Stepwise mutation of a nanobody against an HMA domain-containing protein

The target was an HMA domain-containing protein from Cyanophyceae.

Target sequence: MVTMTLQLKVPKMACSACVNTIAKAVQSIDPAANVEADPKTKLVKIQTVKPESAIREAIADAGYPAA

Starting nanobody sequence: QVQLVESGGGPVEAGGSLRLSCAASGRTSGIYAMAWFRQAPGKEREFLSVLRWKDGSTSIADSVKGRFTMSRDPAKITVYLQMNGLKPEDTAVYYCAAAIAFIKGLPPDEEAYADWGQGTQVTVSS

Predicted starting complex, target first:
């Protein structure tokens, strides 16, 4: 029930298709996660009940490792 | 993911009205917004309207403003497109789409939507 807000920099995120891939990866481990992304700044905000390490792993496995 | 099923299409006479429905199922808790698009034969897919799920606010493309209205059923993950004053040029396949993330600074193009329905045909006769 405790949600966290993660802010991750994802250098390879350039467009809406990249964002959708990242969001799908996050939501595969936390279906209720909220994802907000800014392709200009490469910043992704994720509200999730899952640990940051799990979120980073999911995003990296999708091809978009966070810095 | 999210499964989207459109319904309510069909033949209609010019000047008539139709109400399209799009029911969402599956992982719906992550839906940020739902939108309607259409594609006429030989043309690119056209954005029509979007509804932001958080507050129910809508935006309508200028080309159909005043004739089309988007709404939702908050008890079910379902959105509607009310189409009035239909013209033969409204003949198209109408698609429902869902966004699963907020994407800052991008226009309401089709790349912003992660999940799409199969479409429902609307045919407006003269």
């Amino acid at each position: 029930m405790v949600t966290m807000t993660l802010q991750l920099k994802v250098p390879k995120m350039a467009c809406s298709a990249c964002v959708n891939t990242i969001a799908k990866a996050v939501q595969s481990i936390d279906p209720a996660a909220n994802v907000e992304a800014d392709p200009k700044t490469k910043l992704v905000k994720i509200q999730t009940v899952k640990p940051e390490s799990a979120i980073r792993e999911a995003i990296a496995d999708a091809g978009y490792p966070a810095a | 993911q999210v499964q989207l099923v459109e319904s309510g299409g069909g033949p209609v006479e010019a000047g008539g009205s139709l109400r399209l429905s799009c029911a969402a199922s599956g992982r719906t808790s992550g839906i940020y917004a739902m939108a309607w698009f259409r594609q006429a034969p030989g043309k690119e897919r056209e954005f029509l309207s979007v509804l932001r799920w958080k507050d129910g606010s809508t935006s309508i493309a200028d080309s159909v403003k005043g004739r089309f209205t988007m709404s939702r059923d908050p008890a079910k993950i379902t959105v509607y497109l009310q189409m009035n004053g239909l013209k033969p040029e409204d003949t198209a396949v109408y698609y429902c789409a869902a966004a699963i993330a907020f994407i800052k600074g991008l226009p309401p193009d089709e790349e912003a939507y992660a999940d799409w329905g199969q479409g429902t045909q609307v045919t407006v006769s003269s």

Both the structures and the outcomes were computed, not measured: the effect of each mutation was inferred from the score that a structure prediction model gave the interface.

1. The first candidate carried R27Q, in CDR1 of the nanobody (residues are counted sequentially along each chain). Predicted affinity was essentially unchanged from that of the starting design, which remained the best design so far. R27 lay at the edge of the interface, where it made only slight contact with Q27 and P31 of the target. The glutamine touched the same two residues just as lightly. The mutation removed a positive charge but kept a polar side chain, and with so little contact at stake, the charge probably counted for little here.

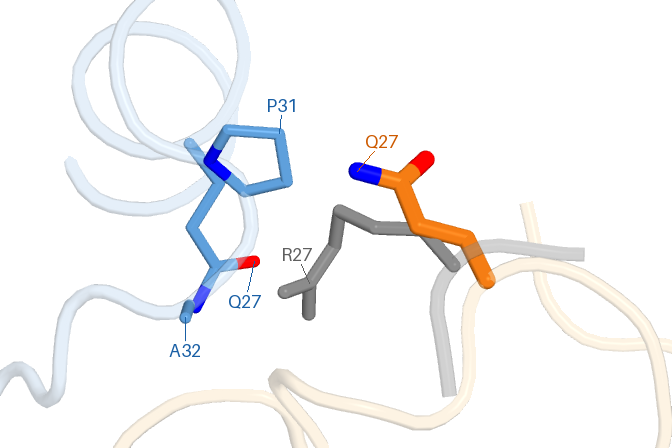
Close-up of R27Q, with the old side chain in gray, the new one in orange and target residues Q27, P31 and A32 in blue. Dashes in these pictures mark polar contacts in a single prediction; the description keeps to bonds found in a majority of the models.

2. The next candidate carried G30L, also in CDR1. It was predicted to weaken binding, and the starting design was kept. G30 has no side chain, and it came only lightly against Q27 and P31 of the target. Leucine put a bulky, greasy side chain there, and the model could not settle on a position for it, so no new contact can be read from the structure. A likely reason is that a large hydrophobic group gained little beside the polar side chain of the target's Q27.

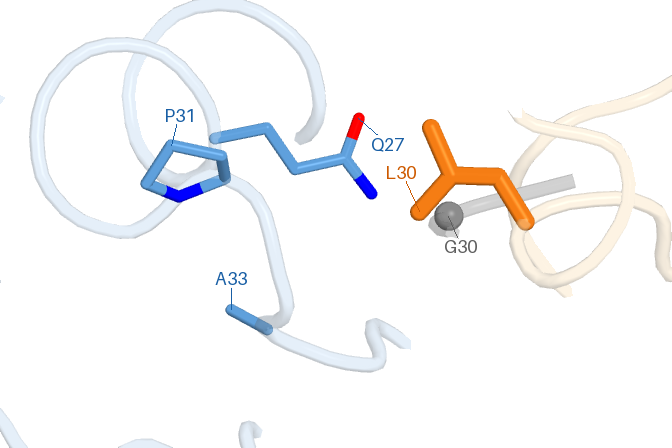
Close-up of G30L, with target residues Q27, P31 and A33.

3. I103F changed a residue in the middle of CDR3. It was predicted to weaken binding strongly, so the starting design still stood. I103 rested against S16, V19 and P39 of the target, a largely hydrophobic contact with V19 and P39 at its core. Phenylalanine is hydrophobic too, but it is larger, flat and aromatic, and its placement became uncertain. Greasiness alone was evidently not enough at this position; the size and shape of the aromatic ring probably suited the site poorly.

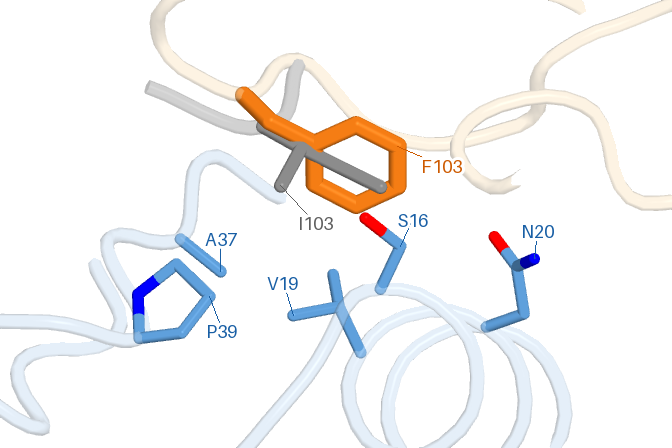
Close-up of I103F, with target residues S16, V19, N20, A37 and P39.

4. A101L enlarged another CDR3 residue, two positions before I103. This candidate, too, was predicted to bind far more weakly than the starting design, which was retained. A101 made a small hydrophobic contact with V35 on a strand of the target. Leucine might have been expected to extend that contact, since both side chains are nonpolar, yet the model found no dependable position for it. The inference is that space beside V35 was limited and that the extra bulk could not be accommodated.

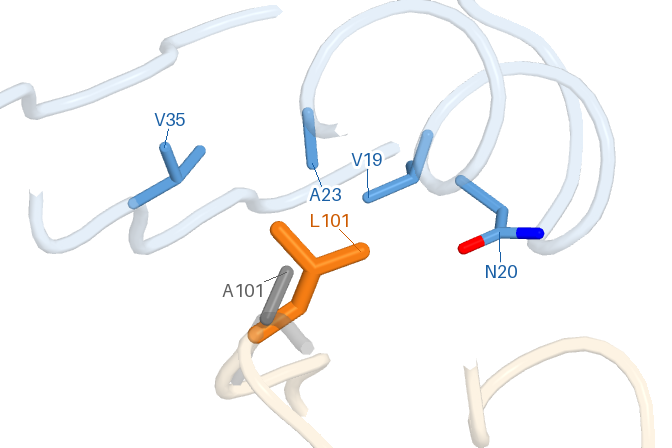
Close-up of A101L, with target residues V19, N20, A23 and V35.

5. A112R replaced a small residue near the end of CDR3 with a long, positively charged one. It was predicted to strengthen binding, and the R112 design became the best design so far. The contacts do not explain the gain: A112 had lightly touched S16 and N20 on a helix of the target, and R112 did no more than that. Arginine's length and charge may have helped in a way that the listed contacts do not capture, but the structure gives no specific partner for it.

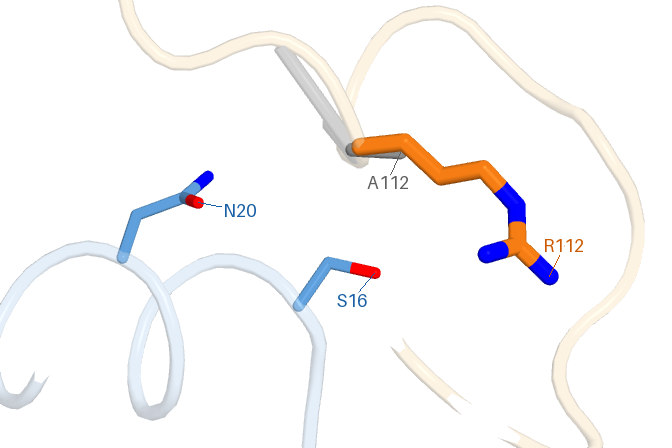
Close-up of A112R, with target residues S16 and N20.

6. G30S returned to CDR1, now in the R112 background. Predicted affinity stayed about the same, and G30 was kept. In the best design so far, G30 formed a backbone-to-backbone hydrogen bond with P31 of the target. With serine, that bond was no longer seen, but the residue rested against the target's Q27 instead. One contact seems to have offset the other. Serine is small and polar, which may be why it was tolerated beside Q27 where leucine was not.

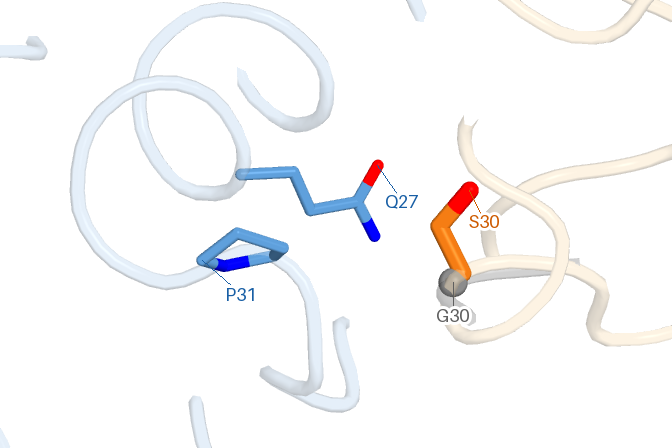
Close-up of G30S, with target residues Q27 and P31.

7. R112N tested a shorter, uncharged polar residue at the position changed two candidates earlier. It was predicted to weaken binding, so R112 stayed. Asparagine touched S16 and N20 of the target as lightly as arginine had. Two hydrogen bonds even appeared elsewhere: one from the side chain of R27 to the backbone of the target's Q27, and one from the backbone of E111 to S16. These did not make up for the loss. Polarity alone apparently could not replace arginine's length and charge, though the local contacts do not show why.

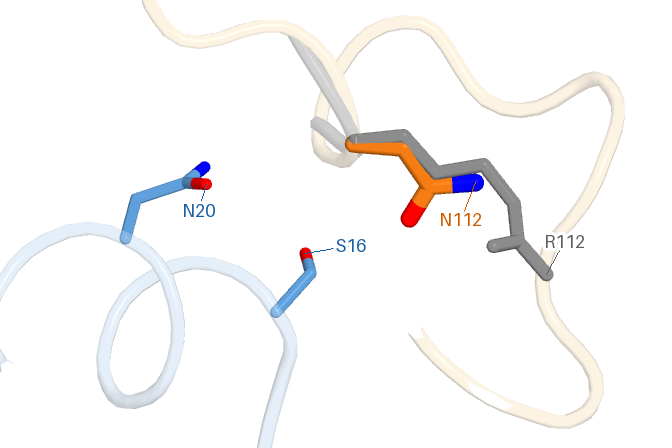
Close-up of R112N, with target residues S16 and N20.

8. I103G removed the side chain at the centre of CDR3 altogether. Predicted affinity fell sharply, and I103 was retained. The isoleucine had been in contact with S16, V19 and P39 of the target; glycine has nothing with which to fill that space, and the model no longer placed the residue with confidence. The likeliest reading is that the hydrophobic side chain itself contributed much of what this position offered. Glycine's flexibility may also have made the loop harder to hold in place.

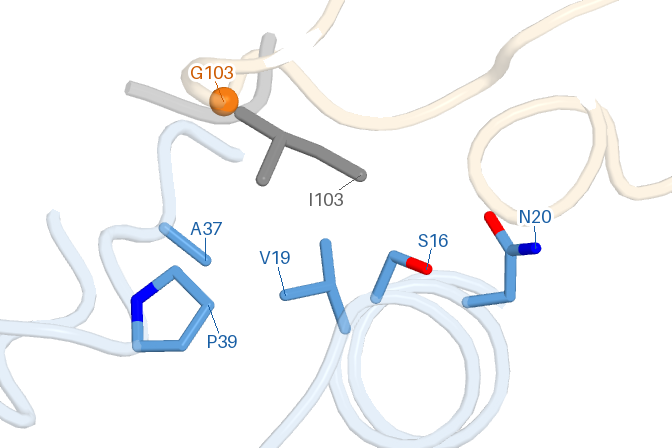
Close-up of I103G, with target residues S16, V19, N20, A37 and P39.

9. A114V made a modest enlargement at the end of CDR3. It was predicted to strengthen binding, and the design with R112 and V114 became the best design so far. A114 had rested against N20 of the target. Valine kept that contact and also reached K24, further along the same helix. A backbone hydrogen bond from G30 of the nanobody to the target's Q27 appeared as well. The wider contact made by valine's larger nonpolar side chain probably accounts for at least part of the gain.

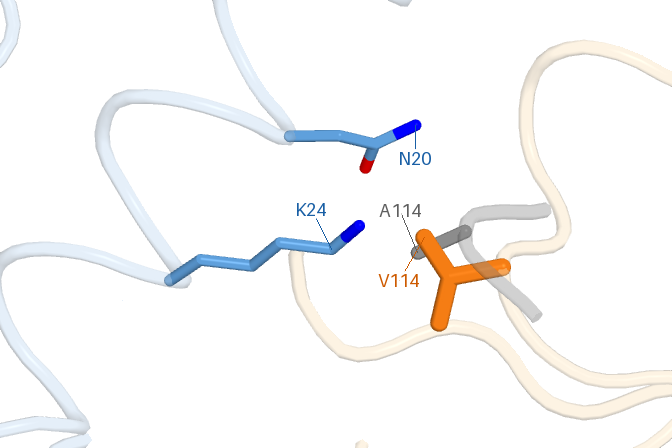
Close-up of A114V, with target residues N20 and K24.

10. E111D shortened an acidic side chain in CDR3. Predicted affinity was practically the same as before, and E111 was kept. The contact at this position came from the nanobody's backbone, which formed a hydrogen bond to N20 of the target, and the aspartate preserved it. Glutamate and aspartate carry the same negative charge and differ only in length. Since the hydrogen bond did not depend on the side chain, it is reasonable that so conservative a change made little difference.

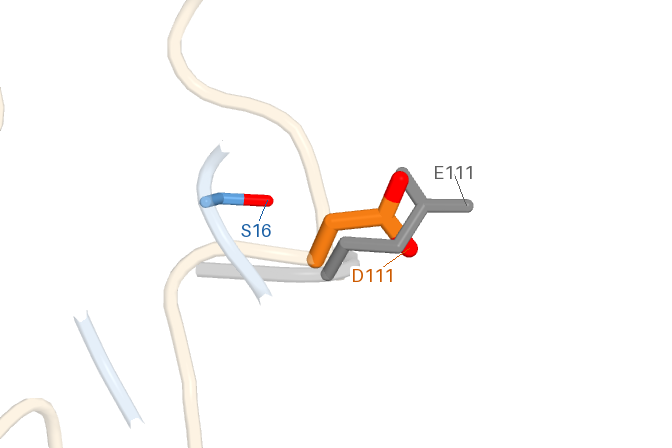
Close-up of E111D, with target residue S16.

11. This candidate combined two CDR3 mutations, I103D and D109S. Together they were predicted to weaken binding strongly, and the best design so far was unchanged. I103 had met S16, V19 and P39 of the target, whereas D109 had no lasting contact with it. After the changes, neither new residue was placed with confidence. The pair cannot be separated strictly, but the established contacts were lost at position 103, where a charged aspartate would be expected to sit poorly against V19 and P39.

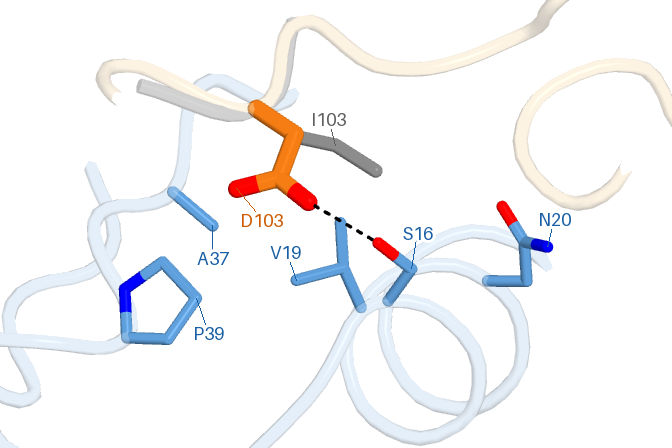
Close-up of I103D, with target residues S16, V19, N20, A37 and P39.

12. I103R placed a long, positively charged side chain at the same central position, this time as a single mutation. Predicted affinity was again much lower, and I103 was carried forward. The isoleucine's contacts with S16, V19 and P39 of the target gave way to a side chain with no reliable position. Arginine can reach further than isoleucine, but its charge is a poor match for a hydrophobic contact. That mismatch is the probable reason for the loss.

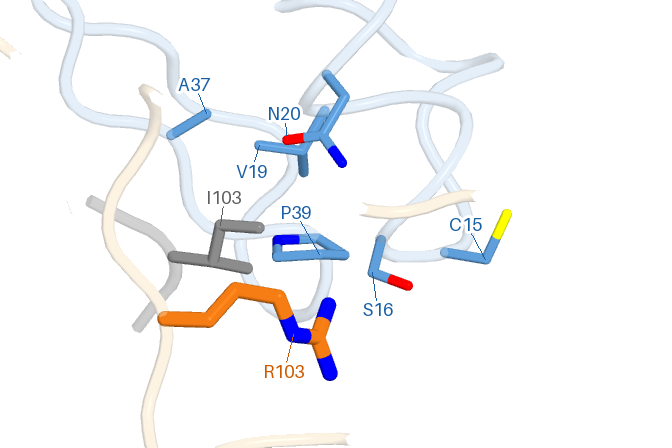
Close-up of I103R, with target residues C15, S16, V19, N20, A37 and P39.

13. R52K exchanged one positively charged residue for another in CDR2. It left predicted affinity about level with that of the best design so far, and R52 was kept. Neither the arginine nor the lysine made a lasting contact with the target. The result fits a position outside the working interface, particularly as the mutation preserved the charge. It says little about how a larger change in chemistry would fare there.

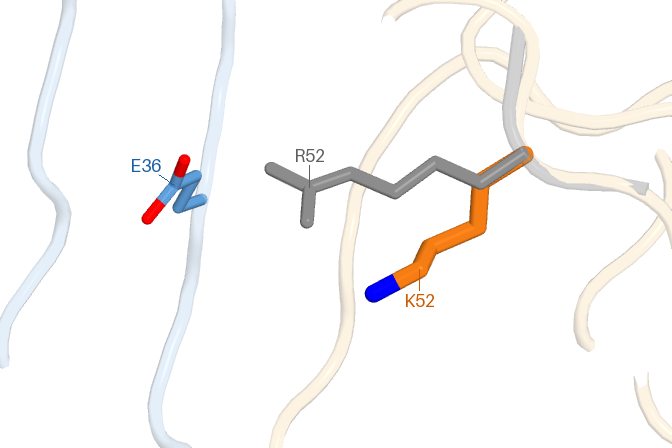
Close-up of R52K, with target residue E36.

14. R112V put a compact hydrophobic residue where arginine had been introduced. This candidate was predicted to bind much more weakly, and R112 remained in the design. Arginine's light contact with S16 and N20 of the target shrank to a light contact with N20 alone, while E111 gained a hydrogen bond to S16. So slight a change in contacts does not account for so large a drop. Valine lacks arginine's charge, polarity and reach, and losing them may have mattered more than the local contacts suggest.

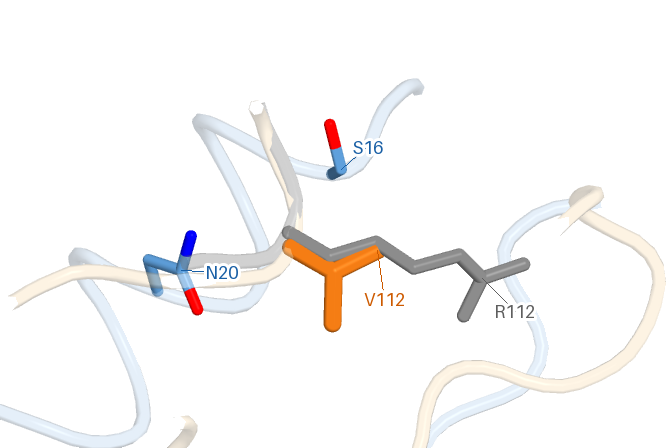
Close-up of R112V, with target residues S16 and N20.

15. I103V and E111Y were introduced together in CDR3. The pair was predicted to weaken binding, and neither mutation was carried forward. V103 still touched V19 and P39 of the target but no longer reached S16, as might be expected of a slightly smaller hydrophobic residue. Y111, for its part, lost the backbone hydrogen bond that E111 had made to N20. Either loss could have contributed, and the combined result does not say how much each one mattered.

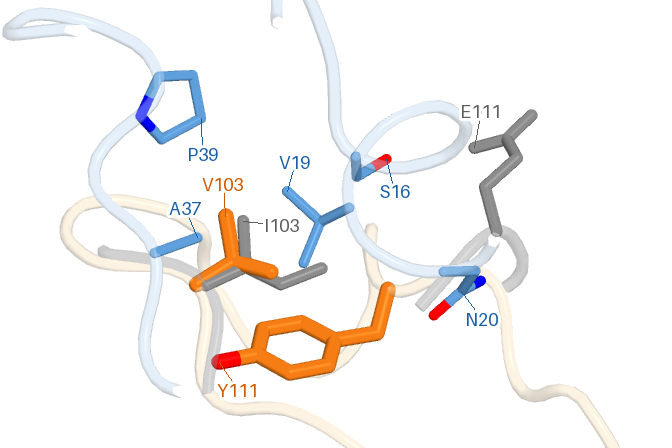
Close-up of I103V and E111Y, with target residues S16, V19, N20, A37 and P39.

16. L106H and V114S made two CDR3 positions more polar. Together they were predicted to weaken binding, so L106 and V114 were retained. H106 replaced leucine's nonpolar contact with S16 of the target by a hydrogen bond to the same residue. S114 still rested against N20 but lost the contact with K24, and the backbone hydrogen bond from G30 to Q27 disappeared. The loss of nonpolar surface may have outweighed the new hydrogen bond, but the two mutations cannot be judged separately.

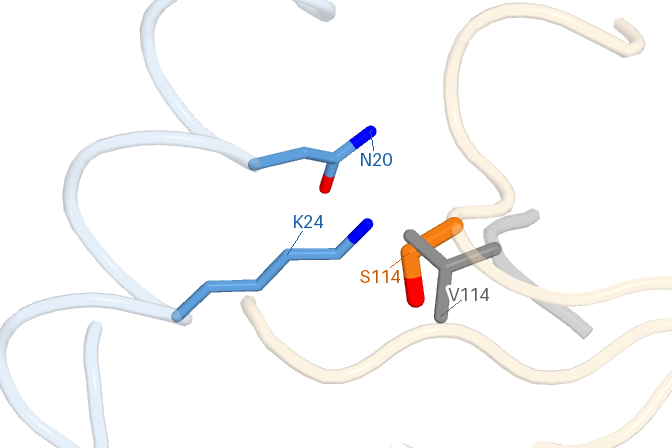
Close-up of V114S, with target residues N20 and K24.

17. S29I in CDR1 was combined with F102A in CDR3. The pair was predicted to strengthen binding, and both mutations were carried forward. S29 had made a side-chain hydrogen bond to the backbone of P31 and touched A32; I29 gave up that bond for nonpolar contact with both target residues. A102 kept the backbone hydrogen bonds to V35 and A37 and the contact with E36. Nearby, K104 gained a salt bridge to E36, and G105 a backbone hydrogen bond to K40. Two other backbone hydrogen bonds were lost, from G30 to P31 and from I100 to Q27. Removing the bulky phenylalanine may have eased K104's approach to E36, but neither mutation can be credited alone.

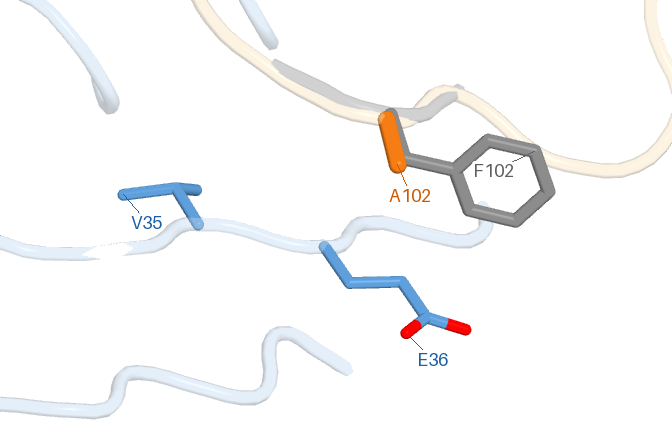
Close-up of F102A, with target residues V35 and E36.

The last candidate was therefore the best design overall. It differed from the starting nanobody by S29I, F102A, A112R and A114V, and its predicted affinity was far higher.

Final nanobody sequence: QVQLVESGGGPVEAGGSLRLSCAASGRTIGIYAMAWFRQAPGKEREFLSVLRWKDGSTSIADSVKGRFTMSRDPAKITVYLQMNGLKPEDTAVYYCAAAIAAIKGLPPDEERYVDWGQGTQVTVSS

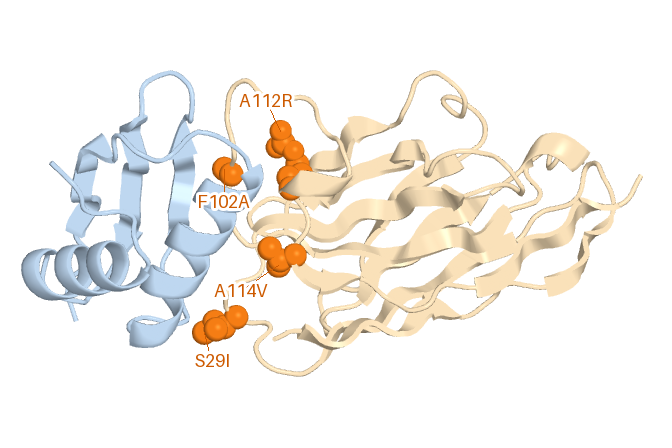
The whole final complex, with the target in pale blue, the nanobody in pale orange and the side chains that differ from the start shown as orange spheres.

For this target, the predictions favor a binder whose CDR3 carries most of the interface. Its centre is position 103, which calls for isoleucine against S16, V19 and P39: phenylalanine, glycine and arginine were each predicted to be much worse, as was aspartate alongside D109S. Valine also fell short, though only in company with E111Y. Position 101 favors a small residue beside V35, since leucine fared badly. Position 102 contributes backbone hydrogen bonds to V35 and A37, which alanine can supply as well as phenylalanine. In the final design, K104 offers a positive charge to the acidic E36 and D38, a sensible pairing, although no other residue was tried there.

Towards the end of CDR3, arginine was the best of the four residues tried at position 112, for reasons the contacts leave open. Valine was better than alanine at 114, where it reached both N20 and K24; serine was tried only together with L106H, so the case against either of those is weaker. Position 111 tolerated aspartate, consistent with a contact made through the backbone.

In CDR1, position 30 favors glycine or serine over bulky leucine, while isoleucine at 29 is supported only in combination with F102A. The mild changes at 27 and 52 made little difference. Overall, the predictions favor a fitted hydrophobic residue at 103, small side chains where CDR3 runs along the target's strand, and positive charge facing E36 and D38. They advise against charge or an aromatic ring at 103, and against added bulk at 30 or 101.